The target was adenylate kinase from Zixibacteria.

Target sequence: MFLILLGPPGSGKGTQARYLESQLKSRHLSSGDILRAAVKNNTELGKKAKSYMDKGELVPDDLMIDFIKTEMADSKSSQGYLLDGFPRNLVQAEKLEQMLAQNGKRIDLVIKFSLPEEMLIKRLTGRLVCPRCNSNFNLFLNPPQREGICDKCGGRLEKRKDDQEEVVRHRIKVYRKQTEPLEEYYRGKKKLAEVNASLSPEEVSQSIQALVRQKASG

Starting binder sequence: MSEEERRERAKRIYKRLLEAYDFGDDDDEDDAEVWSEVIRFFRDYLGSFEPMTLEELLKILKEFID

In silico complex, binder last:
């Protein structure tokens, strides 16, 4: 089964990818991890990607498809795939569909992580720093064990000035602008399903597994 | 003087956003600094920040580099 994970920064998408990889026995295909590994290992595809990056150019969509295709060829024992970070636009979504169809495969389900804007703002503005030892925490993503106290050195934690609500609101607007055409594309194909990302990680995982079971029986 | 600094700011921001776009990242603690700088850059040199895609942002920034 082929799943796509869509979610804004702070939505918990990465946490769910780890849960689902184990529970569905699916391979997590993170476009960033694949690209970083290929560049580090100096593979033929990595060399091509690096040449674009060195020129300050986007990695071409066809090259990103080749990365995904190669990872799928290496993972024949997997029961499915979890795509993360790709596709990011309609051109990529269409090219992905074409590549899968050539191999007799398709995207089965697209999971949209939904979160109230106020909660997303809280998660993104919850960043804390210890001025004594420079350790970083987050009230919602990586909270300290004791409120306001650094786990490492016992110093008093402070909020970062750069985590302004205004900046976070603009990030959310950019994300929505970027993802809206993808959501419409997959909704039109009746493949988009939303999950409530404000729930606990375990509850979110259960919701996704229920959607996967429903899709597999239909 | 200000034009050379503007161009160097644009280059720095462009490189960081390009990497974020190509690598696709779901844990973004370090991205807050990039986004603060993007918004300030647009306010300083374009007067405001309007919602747009990452591809549109990169295109605009490249015009300040080239």
């Amino acid at each position: 089964m082929f799943l796509i994970l869509l979610g804004p920064p702070g939505s918990g998408k990465g946490t769910q990818a780890r849960y689902l990889e184990s529970q569905l026995k699916s391979r997590h295909l993170s476009s960033g991890d694949i690209l970083r590994a290929a560049v580090k290992n100096n593979t033929e595809l990595g060399k091509k990607a690096k040449s674009y990056m060195d020129k300050g150019e986007l990695v071409p969509d066809d090259l990103m498809i080749d990365f995904i295709k190669t990872e799928m060829a290496d993972s024949k024992s997997s029961q499915g795939y979890l795509l993360d970070g790709f596709p990011r636009n309609l051109v990529q979504a269409e090219k992905l569909e074409q590549m899968l169809a050539q191999n007799g495969k398709r995207i089965d389900l697209v999971i949209k992580f939904s979160l109230p804007e106020e909660m997303l703002i809280k998660r993104l503005t919850g960043r804390l720093v210890c001025p004594r030892c420079n350790s970083n925490f987050n009230l919602f993503l990586n909270p300290p064990q004791r409120e306001g106290i650094c786990d490492k050195c016992g110093g008093r934690l402070e909020k970062r000035k750069d985590d302004q609500e205004e900046v976070v609101r603009h990030r959310i607007k950019v994300y929505r602008k970027q993802t809206e055409p993808l959501e419409e594309y997959y909704r039109g194909k009746k493949k988009l399903a939303e999950v409530n990302a404000s729930l606990s990680p375990e509850e979110v995982s259960q919701s996704i597994q229920a959607l996967v079971r429903q899709k597999a029986s239909g | 003087m200000s034009e050379e600094e503007r161009r160097e700011r644009a280059k720095r921001i462009y490189k960081r956003l390009l990497e974020a776009y190509d690598f696709g990242d779901d844990d973004d603690e370090d991205d807050a600094e990039v986004w603060s700088e993007v918004i300030r850059f647009f306010r300083d040199y374009l007067g405001s920040f309007e919602p747009m895609t990452l591809e549109e942002l990169l295109k605009i920034l490249k015009e300040f580099i080239d």

All structures and binding effects described here were predicted by computer, and none was measured in a laboratory.

## Design 1: Asp22Tyr

Asp22, in the binder's first helix, lay against the target's Val59 and hydrogen-bonded to its backbone. With tyrosine there, predicted affinity was higher, and this design became the baseline.

Tyr22 kept both interactions and also reached the target's Leu35, Met53 and Leu58. An aromatic ring probably suited this nonpolar patch better than a short, charged side chain.

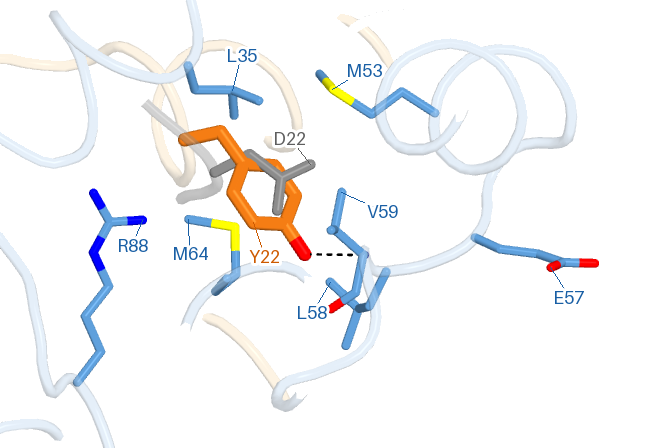
Asp22Tyr near the target's Leu35, Met53, Leu58 and Val59, with the old side chain gray, the new one orange and target residues blue. Each close-up shows one of several predicted models, with close polar atoms joined by dashes; some don't hold up in repeat predictions, and the text doesn't count them.

## Design 2: Asp26Ala/Trp35Lys/Phe49Lys

The binder's loop residue Asp26 formed a salt bridge with the target's Lys13. Trp35, in the second helix, rested on the target's Arg171 and Val174, and Phe49, in the following loop, on His170 and Val174. The predicted effect was strongly negative, and the baseline stayed.

No reliable bound arrangement emerged. Putting lysines in place of aromatic rings beside a valine and an arginine plausibly cost packing and added repulsion, though no substitution was isolated.

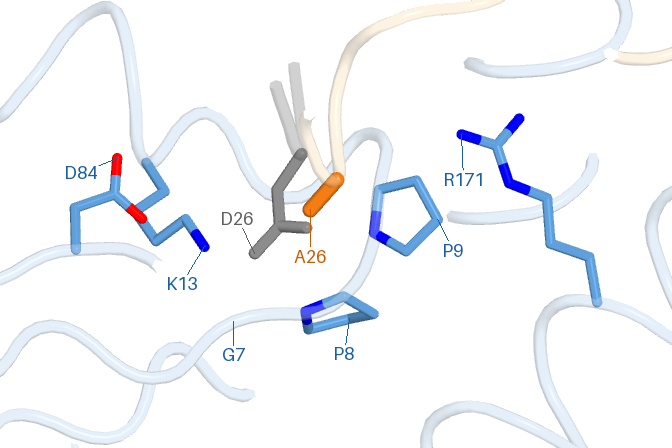
Asp26Ala beside the target's Pro9, Lys13 and Arg171.

## Design 3: Ser36Ala/Leu46Pro

Both positions lay in the binder's second helix, where Ser36 grazed the target's Asp162 and Val167 and Leu46 had no lasting contact. The pair underperformed in silico and was dropped.

Ala36 settled against the target's Val167, while the binder's Phe49 lost its contact with Val174. Pro46 stayed clear of the target, but proline lacks a backbone amide hydrogen and may have distorted the helix.

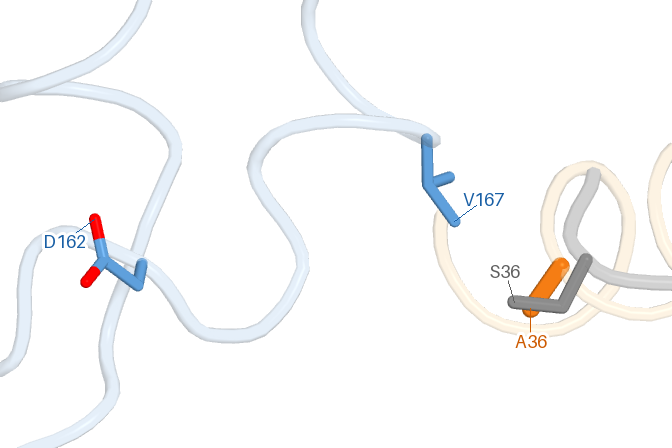
Ser36Ala near the target's Asp162 and Val167.

## Design 4: Arg43Lys

Arg43, in the second helix, made a salt bridge with the target's Glu166 and a hydrogen bond to His170. Lysine was predicted to be harmless but brought no gain, so arginine stayed.

Lys43 kept the salt bridge without the hydrogen bond, suggesting that the bond was dispensable.

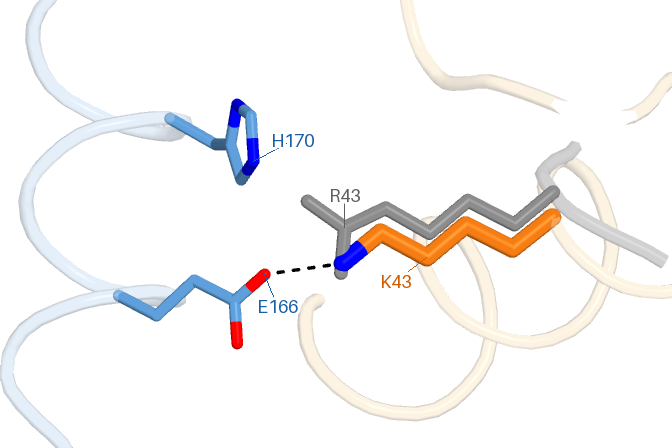
Arg43Lys facing the target's Glu166 and His170.

## Design 5: Tyr22Leu/Lys62Ile

Tyr22 covered the target's Leu35, Met53, Leu58 and Val59, while Lys62, in the third helix, hydrogen-bonded to the backbone of the target's Gly56. Predicted affinity was lower, and neither substitution was kept.

Leu22 no longer reached Leu58 or bonded to the Val59 backbone, and Ile62 merely brushed Gly56. Purely nonpolar side chains cannot form hydrogen bonds, so either change could have contributed.

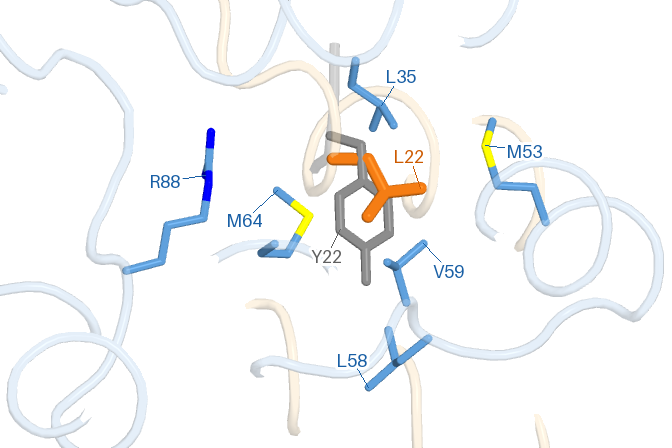
Tyr22Leu among the target's Leu35, Met53, Leu58 and Val59.

## Design 6: Phe23Trp/Asp27His/Thr53Ser

Phe23, in the first helix, sat against the target's Leu35, Arg36 and Met53. In the binder's loops, Asp27 skimmed the target's Gly10, Gly12 and Gly14, and Thr53 touched its Lys177 and Gln178. This design was less likely to bind, by the model, and was set aside.

Trp23 gained no partners for its extra bulk, His27 made no lasting contact, and Ser53 lost Lys177. These modest losses may have added up.

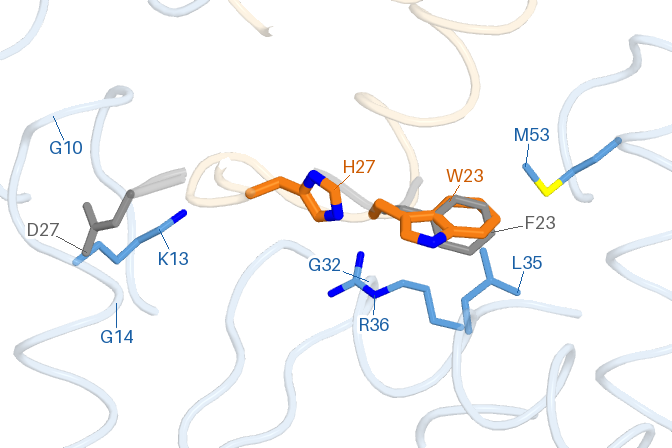
Phe23Trp/Asp27His near the target's Gly10, Gly14, Leu35, Arg36 and Met53.

## Design 7: Phe23Leu

Besides touching the target's Leu35, Arg36 and Met53, Phe23 hydrogen-bonded to Arg36 through its own backbone. Predicted affinity was essentially unchanged with leucine, and the baseline stood.

Leu23 traded the target's Met53 for Gly32 and kept the rest. An aromatic ring appeared unnecessary here.

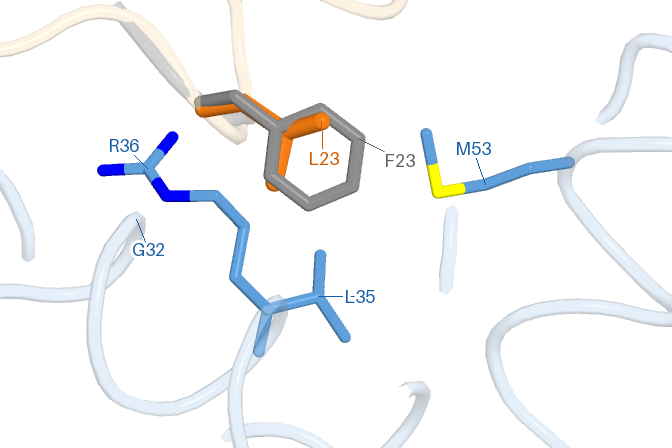
Phe23Leu beside the target's Gly32, Leu35, Arg36 and Met53.

## Design 8: Leu18Phe/Tyr22His

Leu18, a helical turn from Tyr22, touched the target's Met53, part of the patch that the tyrosine covered. The combination was predicted to be harmful and was discarded.

Phe18 spread onto the target's Gly56, Glu57 and Leu58, whereas His22 kept the Val59 hydrogen bond but lost Met53. A smaller, more polar ring may have covered the patch less well, or Phe18 may have crowded it.

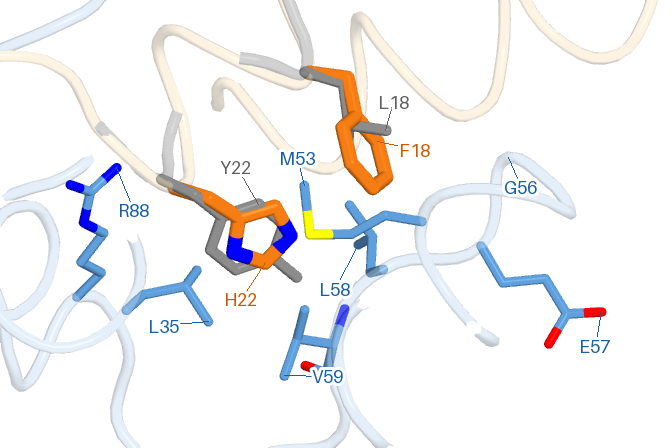
Leu18Phe/Tyr22His against the target's Met53, Gly56, Leu58 and Val59.

## Design 9: Phe23Asn/Leu54Asn

Phe23 rested on the target's Leu35, Arg36 and Met53, and Leu54, in the third helix, hydrogen-bonded through its backbone to the target's Gln178. The predicted effect was neutral, leaving the baseline in place.

Asn23 only grazed Gly32 and Leu35, implying that packing from this position mattered little. Asn54 kept the bond to Gln178, which did not involve its side chain.

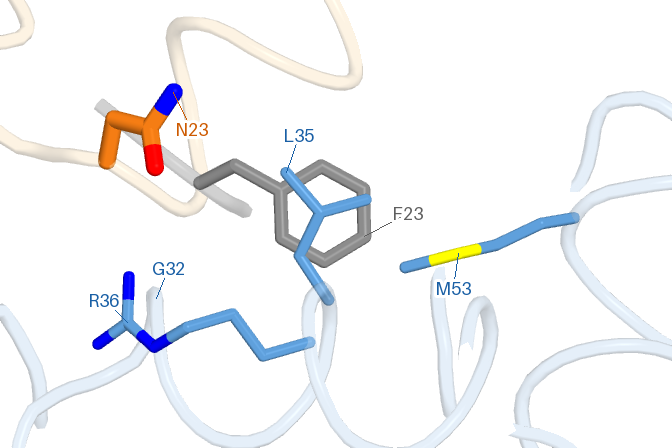
Phe23Asn near the target's Gly32, Leu35, Arg36 and Met53.

## Design 10: Asp31Met/Ala32Leu/Thr53Pro

Early in the second helix, Asp31 had no lasting contact and Ala32 touched the target's Asp162. Thr53 lay against the target's Lys177 and Gln178. This design outperformed the baseline in silico and replaced it.

Leu32 reached the target's Arg127, Gln164 and Val168, Met31 brushed Arg171, and Pro53 kept the threonine's partners. The binder's Pro51 also gained contact with the target's Val174. Added nonpolar packing and a stiffer loop were both plausible causes, but the credit could not be divided.

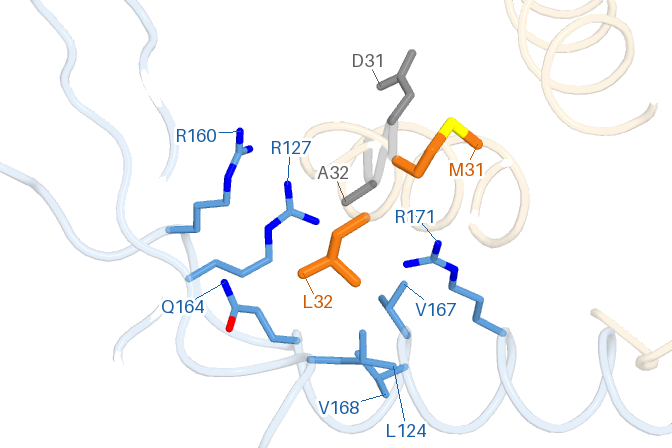
Asp31Met/Ala32Leu near the target's Arg127, Gln164, Val168 and Arg171.

## Design 11: Trp35Phe/Ile39Ala

From the same face of the second helix, Trp35 covered the target's Arg171 and Val174, and Ile39 covered its Val167 and His170. Predicted affinity was far lower, so both original residues remained.

Phe35 kept Arg171 but exchanged Val174 for Val167, which Ala39 scarcely reached. The binder's Phe49 lost Val174 as well. Shrinking neighboring side chains probably left the surface of this target helix underpacked.

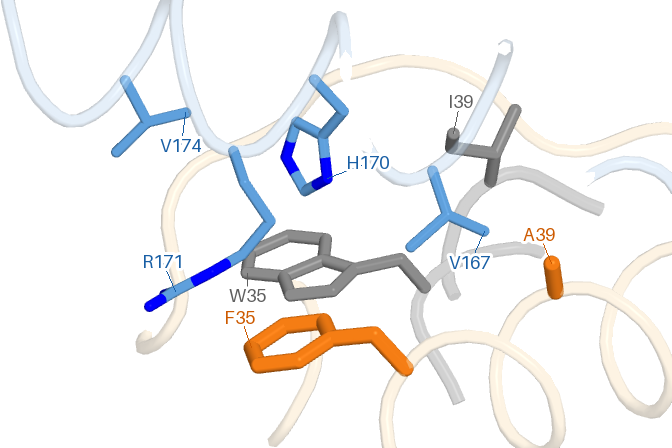
Trp35Phe/Ile39Ala along the target's Val167, His170, Arg171 and Val174.

## Design 12: Asp30Arg/Glu55Ile/Leu57Met

Asp30, in the second helix, hydrogen-bonded to the target's Asn136. In the third helix, Glu55 bonded to the target's Asn89 and Leu57 touched its Val174. The design performed on a par with the baseline in silico and was not adopted.

Arg30 made no lasting contact, Ile55 met the target's Leu58, and Met57 stayed on Val174. The lost hydrogen bonds were apparently minor or offset by new packing.

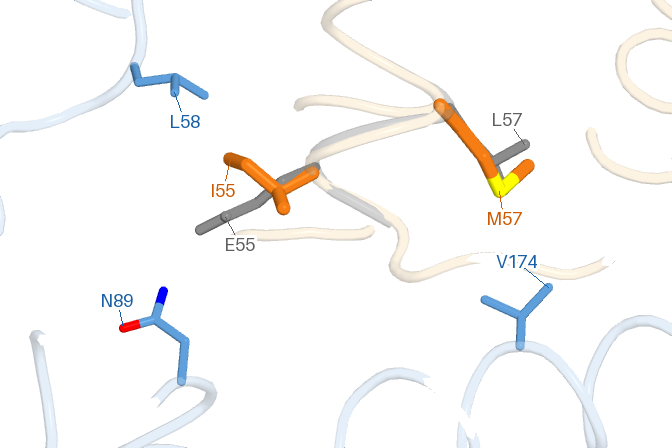
Glu55Ile/Leu57Met near the target's Leu58, Asn89 and Val174.

## Design 13: Leu32Thr/Pro51Met/Lys62Arg

Leu32 touched the target's Arg127, Gln164 and Val168, the loop residue Pro51 touched its Lys173 and Val174, and Lys62 bonded to its backbone at Lys55 and Gly56. By the model, this design was much less likely to bind, and the baseline held.

Thr32 shifted to Val167 and hydrogen-bonded to Arg171, while Arg62 kept only the Gly56 bond. Met51 reached His170, Lys173 and Lys177 but left Val174, as did the binder's Leu54. Uncovering Val168 and Val174, perhaps with a looser loop, may have outweighed the new contacts.

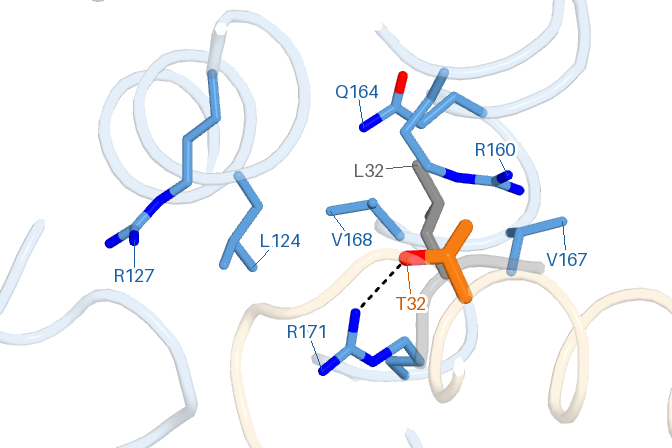
Leu32Thr among the target's Arg127, Gln164, Val167, Val168 and Arg171.

## Design 14: Phe23Met/Pro51Lys/Glu55Ser

Phe23 lay against the target's Gly32, Leu35, Arg36 and Met53, Pro51 against its Lys173 and Val174, and Glu55 bonded to its Asn89. Together the substitutions were predicted to be very harmful, and none was retained.

The model found no dependable placement for the binder. Because positions 23 and 55 had tolerated other changes, the leading suspect was Pro51Lys, which removed a rigid residue and put positive charge near the target's Lys173.

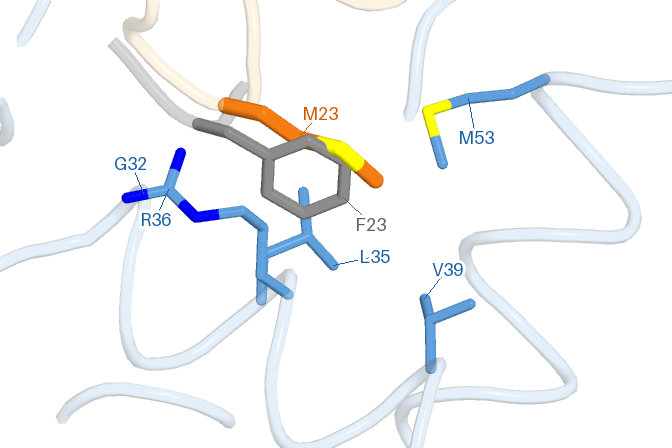
Phe23Met near the target's Gly32, Leu35, Arg36 and Met53.

## Design 15: Asp26Ser/Glu29Lys

Asp26 touched the target's Pro9 and formed a salt bridge with its Lys13, while Glu29, in the second helix, touched the target's Asn136. Predicted affinity hardly moved, and the baseline was kept.

Ser26 had no lasting contact, and Lys29 just brushed the target's Arg160. The salt bridge thus seemed expendable, pointing to the lost aromatic residues as the likelier problem in design 2.

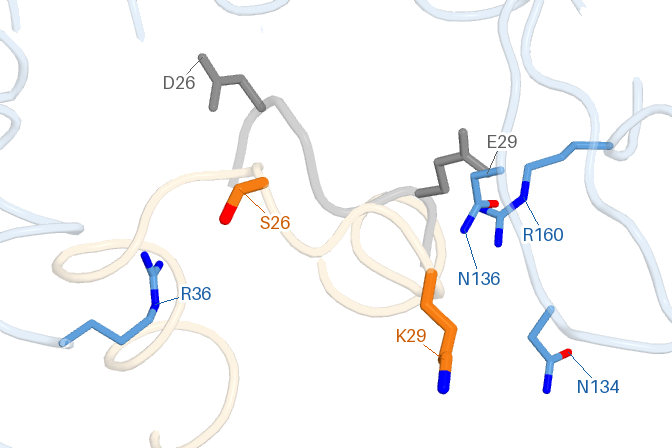
Asp26Ser/Glu29Lys near the target's Asn136 and Arg160, with the old binder overlaid on the new pose.

## Design 16: Phe23Leu/Trp35Tyr

Phe23 contacted the target's Gly32, Leu35, Arg36 and Met53, and Trp35 its Arg171 and Val174. The predicted effect was positive, and both substitutions entered the baseline.

Leu23 lost Gly32 but formed a backbone hydrogen bond to Arg36. Tyr35 kept the tryptophan's partners, and the binder's Met31 settled onto the target's Arg171. The earlier neutrality of Phe23Leu hinted that tyrosine helped, although that test used a different baseline. The small contact changes did not clearly explain the gain.

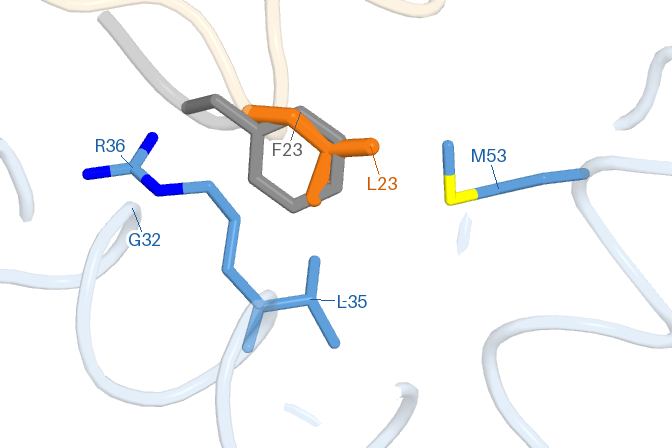
Phe23Leu against the target's Gly32, Leu35, Arg36 and Met53.

## What the predictions favored

Design 16 was the best overall, with far higher predicted affinity than the starting binder. It carried Asp22Tyr/Phe23Leu/Asp31Met/Ala32Leu/Trp35Tyr/Thr53Pro.

Final binder sequence: MSEEERRERAKRIYKRLLEAYYLGDDDDEDMLEVYSEVIRFFRDYLGSFEPMPLEELLKILKEFID

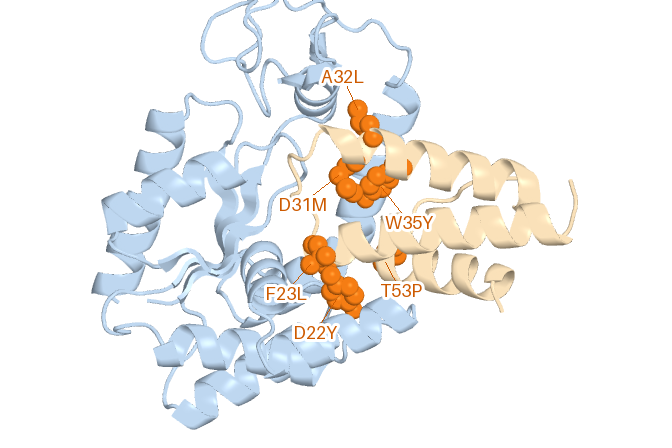
The final complex, with the target pale blue, the binder pale orange and side chains that differ from the start shown as orange spheres.

The predictions favored covering two regions of the target. At the patch formed by Leu35, Met53, Leu58 and Val59, they preferred tyrosine at binder position 22, combining broad packing with a hydrogen bond to the target backbone. This was the only gain traced to a single substitution.

Along the target helix bearing Val167, Val168, His170, Arg171 and Val174, they favored substantial, largely nonpolar binder side chains: leucine at 32, tyrosine or tryptophan at 35, isoleucine at 39, phenylalanine at 49 and proline at 51. These preferences came from combined substitutions and were less certain individually. Binder position 23 and the polar contacts from 26, 30 and 55 were more forgiving, and either arginine or lysine at 43 paired with the target's Glu166.

The changes to avoid, by the model, were shrinking the side chains that covered the target's valines, placing lysines against that already basic helix, replacing the binder's Pro51 and, more tentatively, putting proline into its second helix.